# Design review: a nanobody against an Rha family transcriptional regulator

The starting design is a 126-residue nanobody that sets all three of its binding loops (CDRs) against an Rha family transcriptional regulator, or possibly one domain of it. None of these binders has been made or tested; structures and binding effects alike are predictions.

Target sequence: MSGLDKAITAAGGKRRLALALNIKPSSLSRWIHKYQGQVPPKRVIQVYEATGITPHELRPDLHPNPTSGLPENDTATAQKESD

Starting design: EVQLVESGGGLVQPGGSLRLSCAASGFTFSNHFMSWVRQAPGKGLEWIGRIGLQGFVVYNPSLKSLVTISRDNSKNTLYLQMNSLRAEDTATYYCARVRRGAPLDVYDGIHELDYWGQGTTVTVSS

Numbering is sequential along each chain, not by an antibody scheme. The binder's CDR2 lies across two target helices, one carrying Ala20 and Leu21, the other Gln46, Glu49 and Ala50. CDR1 meets target Tyr48 and Glu49 and a loop at Pro71 and Glu72. CDR3 covers target Ala10, Ala11, Arg16, Ala20 and Thr51 through Ile53. Each mutant is built on the template, meaning the best design so far.

## Val58→Tyr/Tyr107→Phe

Binder Val58 rests on target Ala20 and Ala50, while binder Tyr107 lies against Arg16 and Ala20 and hydrogen-bonds to their backbone. The predicted verdict on Val58→Tyr/Tyr107→Phe is much worse binding, so the template stays. The mutant has no reliable placement. Tyrosine may be too large for the space by the two alanines, though the mutations are not separated here.

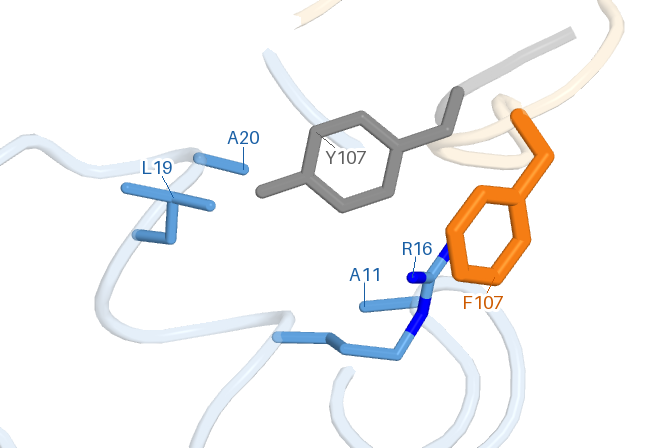
Tyr107→Phe, overlaid on the template's pose, with the old side chain gray, the new one orange, and target Ala11, Arg16, Leu19 and Ala20 blue. Dashes in these pictures mark polar contacts in a single prediction; the text follows the consensus of the predictions, so the two can differ.

## Pro103→Val/Tyr107→Phe

This mutant pairs Tyr107→Phe with valine in place of CDR3's Pro103, which touches target Ile53. The pair pushes predicted binding upward, and both mutations enter the template.

Phe107 sits against target Arg16, Leu19 and Ala20, while Val103 makes no lasting contact. Binder Pro61 now reaches Leu19, and binder Arg100 hydrogen-bonds to the Pro71 backbone. Binder Ala102 leaves target Gly52 and Ile53, and binder Leu104 loses its backbone bond with Thr51. The tyrosine hydroxyl appears dispensable, and removing the proline may let the loop resettle, but neither mutation can be credited alone.

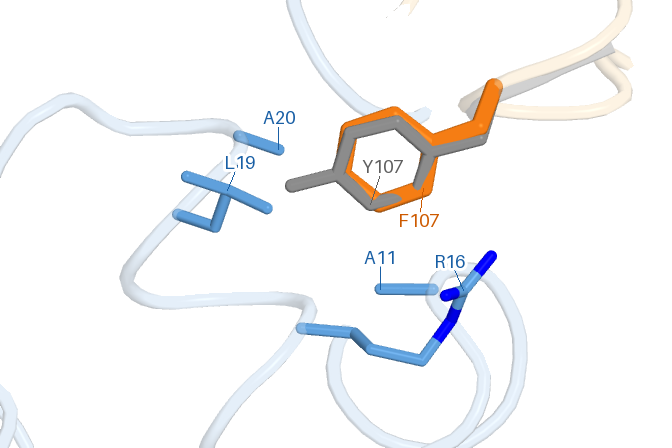
Tyr107→Phe beside target Ala11, Arg16, Leu19 and Ala20.

## Asn31→Pro

Asn31, in CDR1, touches target Pro71 and hydrogen-bonds to the Glu72 backbone. Swapped into the template, proline severely impairs modelled binding. It keeps the Pro71 contact but cannot donate a hydrogen bond. Farther away, binder Phe56 loses Ala20 and Ala50 and binder Val106 loses Ala10, suggesting that the whole nanobody shifts.

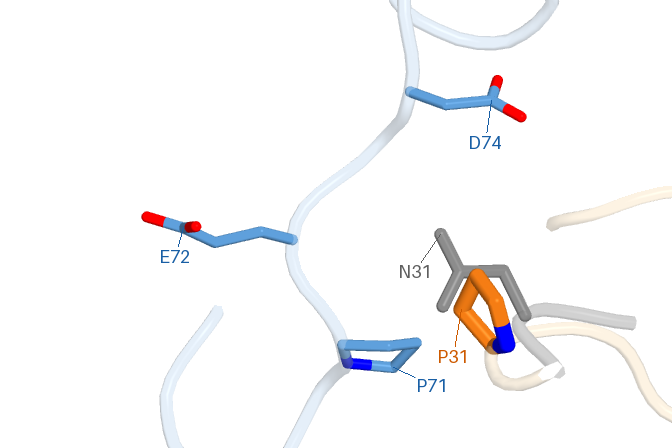
Asn31→Pro with target Pro71, Glu72 and Asp74.

## Gly26→Tyr

Gly26, in CDR1, has no persistent contact with the target. The computed effect of tyrosine here is about neutral, and it is not carried forward. Tyr26 also stays off the target, which probably explains the tolerance. Binder Arg100 trades its hydrogen bond to Pro71 for contact with target Asp74.

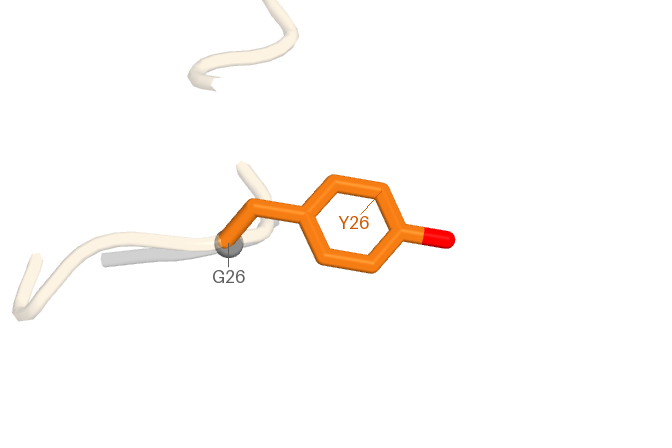
Gly26→Tyr, with no target residue near enough to draw.

## Phe33→Ser/Phe107→Ala

Binder Phe33 covers target Tyr48 and Glu49, and binder Phe107 covers Arg16, Leu19 and Ala20; both become small residues. Of the two designs, the better predicted binder is the template, by far. The mutant cannot be placed with confidence. Removing two rings likely strips away much of the buried nonpolar surface, although each ring's share is unknown.

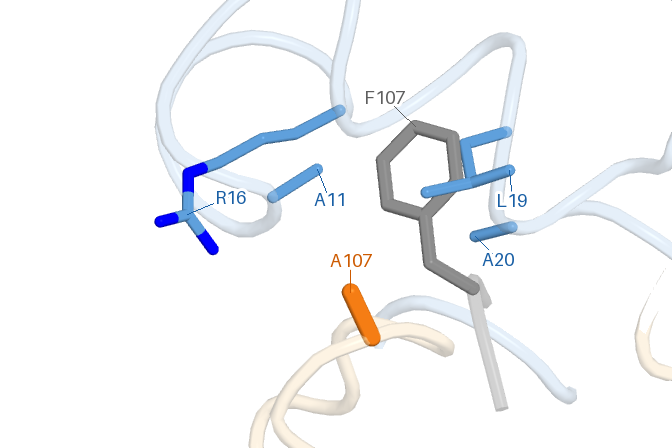
Phe107→Ala with target Ala11, Arg16, Leu19 and Ala20.

## Arg100→Glu

Arg100, in CDR3, hydrogen-bonds to the backbone of target Pro71 and Glu72, touches Asn73 and forms a salt bridge with Asp74. The glutamate form is predicted to perform far worse than the template. No dependable pose emerges. Glutamate cannot donate those hydrogen bonds, and this acidic stretch probably repels it.

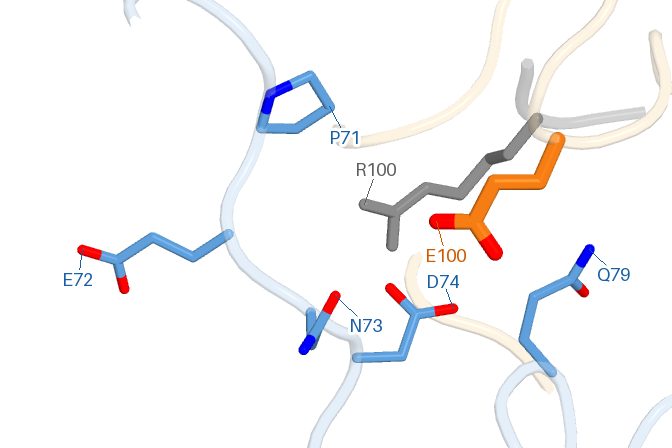
Arg100→Glu, overlaid on the template's pose, near target Pro71, Glu72, Asn73 and Asp74.

## Leu53→Pro

Leu53, in CDR2, touches target Pro71 and makes a backbone hydrogen bond to Glu49. The predicted verdict on Leu53→Pro is improved binding, and the mutant becomes the template.

Pro53 nestles against both Glu49 and Pro71. Proline has no amide hydrogen to donate, but the backbones of binder Gly55 and Phe56 now bond to Glu49, while binder Arg50 loses its bond to the target's Ala50 backbone. The rigid ring plausibly holds CDR2 in a turn that cups the glutamate.

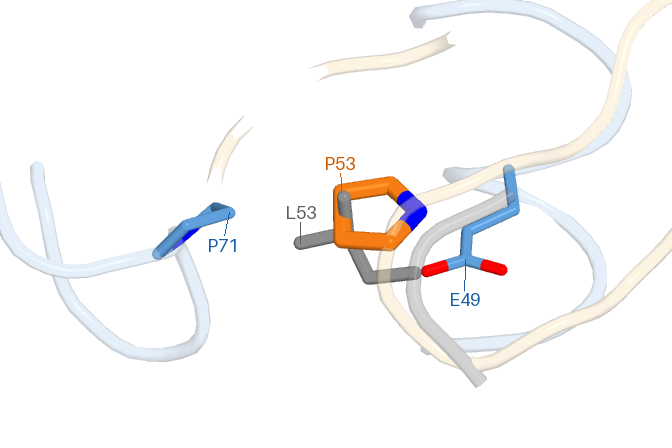
Leu53→Pro with target Glu49 and Pro71.

## Phe33→Glu

Here the binder's ring over target Tyr48 and Glu49 is replaced by an acid. Basically, Phe33→Glu pushes expected binding steeply downward. The mutant finds no convincing pose, probably because it both loses the ring's packing and sets a negative charge beside Glu49.

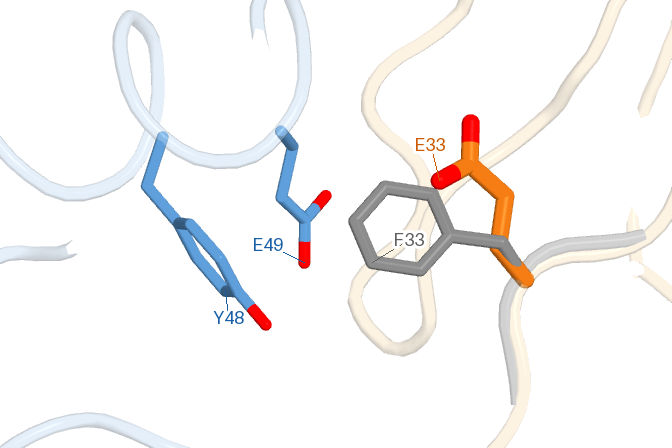
Phe33→Glu, overlaid on the template's pose, beside target Tyr48 and Glu49.

## Gly52→Tyr

The binder's Gly52, in CDR2, only grazes target Glu49. Put into the template, tyrosine greatly impairs predicted binding. The complex has no trustworthy arrangement. There may be no room for a large side chain where CDR2 closes around Glu49, or the turn may need glycine's backbone freedom.

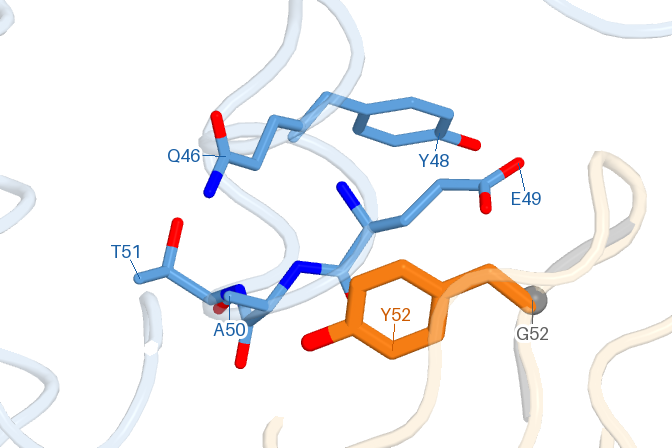
Binder Gly52→Tyr, overlaid on the template's pose, near target Gln46 and Tyr48 through Thr51.

## Phe56→Asn

Phe56, in CDR2, spans target Ala20, Leu21, Gln46, Glu49 and Ala50, and its backbone bonds to Glu49. The modelled effect of asparagine is strongly detrimental. The binder's position becomes uncertain. A short polar amide is presumably a poor filler for the largely nonpolar patch between the two helices.

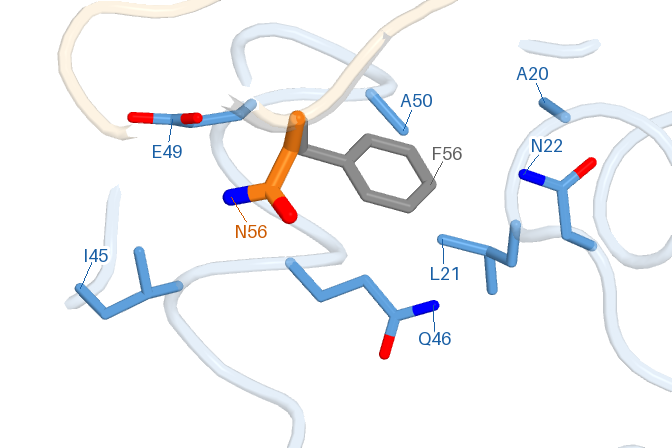
Phe56→Asn, overlaid on the template's pose, among target Ala20, Leu21, Gln46, Glu49 and Ala50.

## Phe107→Leu

Leucine replaces the CDR3 ring lying on target Arg16, Leu19 and Ala20. Between template and mutant, the template is expected to bind much better. Leu107 keeps only Arg16. Binder Val106 exchanges Ala10 for Ala20, Phe56 loses Ala20, and Arg100 loses its bond to Pro71, although Arg50 regains its bond to target Ala50. Hydrophobicity alone seems insufficient; this site likely needs the breadth of a ring.

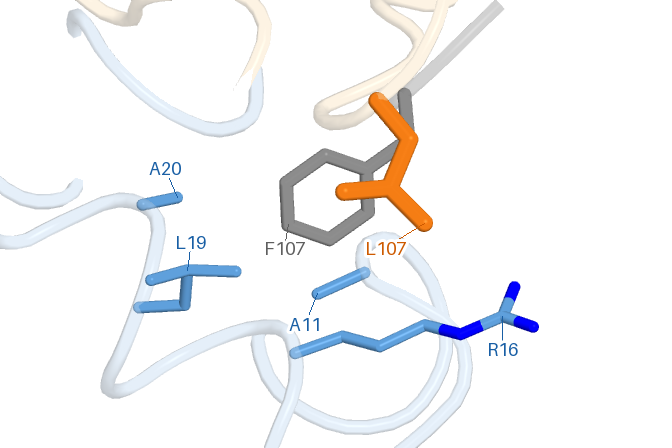
Phe107→Leu with target Ala11, Arg16, Leu19 and Ala20.

## Thr28→Val

Thr28, in CDR1, just brushes target Asp74. Against the target, the valine form is predicted to perform better than the template, and it takes over that role.

Val28 leans on Asp74 and hydrogen-bonds to it through the binder's backbone. Binder Asn31 and His32 also gain hydrogen bonds to Asp74, while Asn31 lets go of Pro71. Valine has nearly threonine's shape, with a methyl for the hydroxyl, so the benefit is probably indirect: CDR1 settles with its donors facing the aspartate.

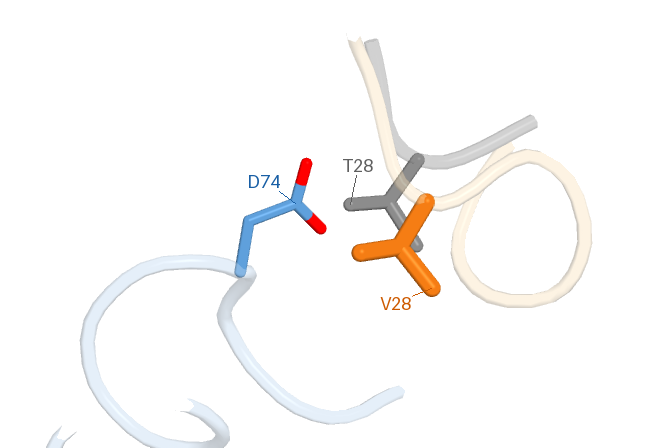
Thr28→Val beside target Asp74.

## Gln54→Asn

Gln54, in CDR2, lies against target Glu49 and makes a backbone hydrogen bond to it. The computed verdict on Gln54→Asn is sharply worsened binding. With no credible pose, contacts do not explain why losing one methylene costs so much. Asparagine may favor a different turn geometry.

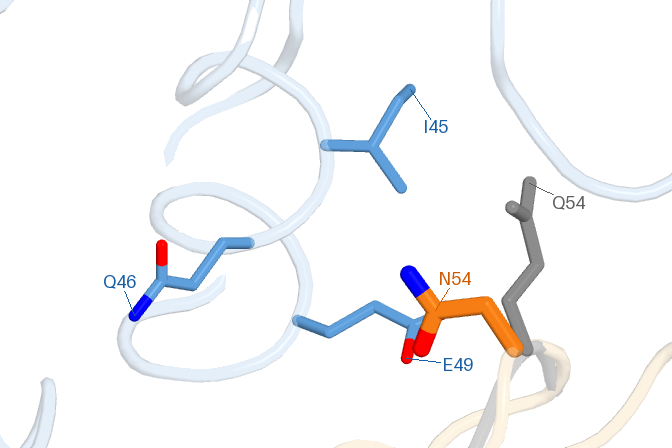
Gln54→Asn, overlaid on the template's pose, near target Ile45, Gln46 and Glu49.

## Phe33→Tyr

This mutation adds a hydroxyl to the binder ring that rests on target Tyr48 and Glu49. It drives predicted binding far downward, leaving no well-defined complex. The ring's tip may sit where a hydroxyl has neither room nor a partner. Together with the glutamate mutant, this suggests a snug site that prefers a nonpolar group.

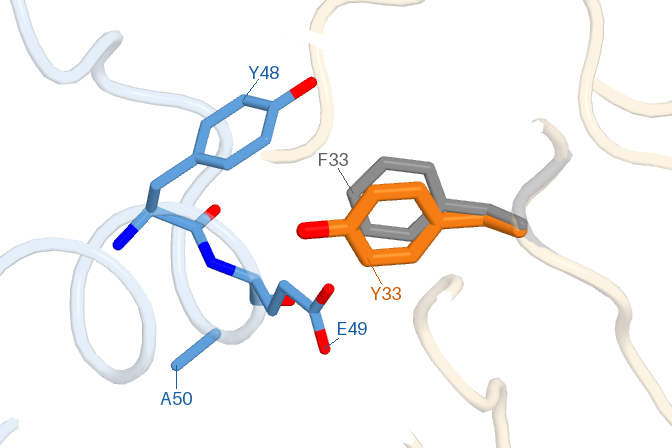
Phe33→Tyr, overlaid on the template's pose, with target Tyr48, Glu49 and Ala50.

## Phe56→Val

Binder Phe56 links target Ala20 and Leu21 on one helix with Gln46, Glu49 and Ala50 on the other. Swapped in, valine badly impairs modelled binding. Val56 keeps the backbone bond but touches only Gln46 and Glu49. Binder Gly55 loses its bond to Glu49, and Asn31 returns to target Pro71. Valine appears too short to bridge the helices.

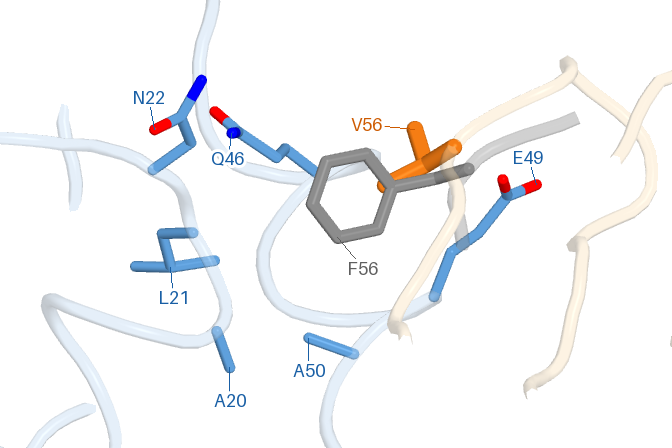
Phe56→Val among target Ala20, Leu21, Gln46, Glu49 and Ala50.

## Phe56→Ile

Isoleucine, one carbon larger than valine, replaces the same bridging ring of the binder. Its predicted effect on binding is heavily unfavorable. Ile56 touches target Ile45, Gln46 and Glu49 and keeps the backbone bond, but misses Ala20, Leu21 and Ala50. Binder Val28, Gly55 and Arg100 lose hydrogen bonds to Asp74, Glu49 and Pro71 respectively, while Asn31 regains its contact with Pro71. Again, the ring's reach seems to be what is missing.

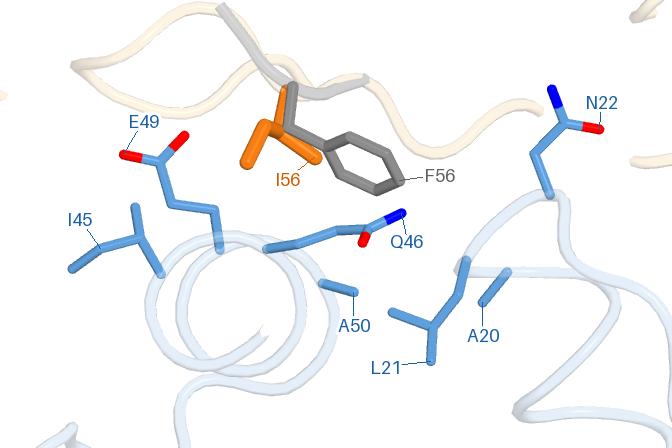
Phe56→Ile among target Ala20, Leu21, Ile45, Gln46, Glu49 and Ala50.

## Gly52→Lys

Binder Gly52, in marginal contact with target Glu49, becomes a positively charged lysine. Of the two, the template is by far the better predicted binder. The mutant has no reliable pose despite the nearby opposite charge. As with tyrosine, crowding or a distorted turn is the likely cause.

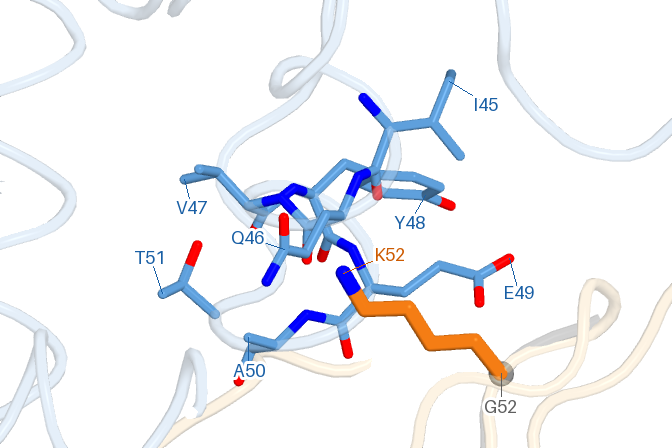
Binder Gly52→Lys, overlaid on the template's pose, beside target Ile45 through Thr51.

## The resulting design: Thr28→Val/Leu53→Pro/Pro103→Val/Tyr107→Phe

The best design overall carries these four mutations. It is predicted to bind far better than the start, and its interface is modelled with confidence.

Final sequence: EVQLVESGGGLVQPGGSLRLSCAASGFVFSNHFMSWVRQAPGKGLEWIGRIGPQGFVVYNPSLKSLVTISRDNSKNTLYLQMNSLRAEDTATYYCARVRRGAVLDVFDGIHELDYWGQGTTVTVSS

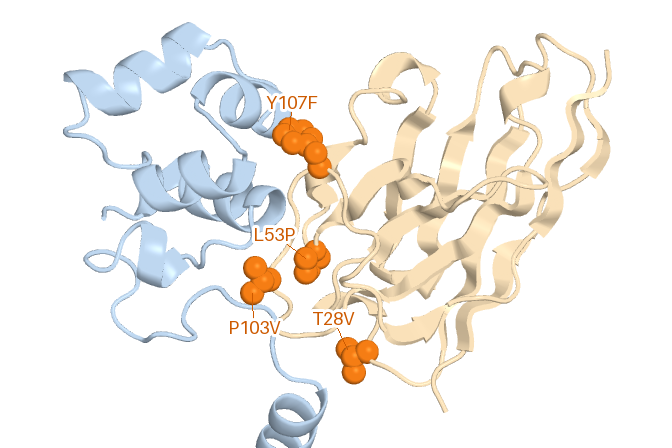
The final complex, with the target pale blue, the binder pale orange and the side chains that differ from the start as orange spheres.

## What this target wants from a binder

The predictions favor three binder phenylalanines on the target's helices: Phe33 on Tyr48 and Glu49, Phe56 reaching from Ala20 and Leu21 to Ala50, and Phe107 on Arg16, Leu19 and Ala20. Binder Val58, Pro61, Leu104 and Val106 add nonpolar packing around them.

They also favor hydrogen-bond donors gathered around two target acids. Glu49 takes backbone bonds from binder residues 54 to 56, in a turn that does best with Gly52, Pro53 and Gln54. Asp74 takes bonds from binder Asn31, His32 and the Val28 backbone, while Asn31 and Arg100 hold the backbone of the adjoining target loop.

The predictions argue against smaller side chains at binder positions 56 and 107, polar groups at 33, bulk at 52 and possibly 58, proline at 31 and negative charge at 100. Even conservative mutations such as Phe33→Tyr and Gln54→Asn carry a large predicted cost next to target Glu49.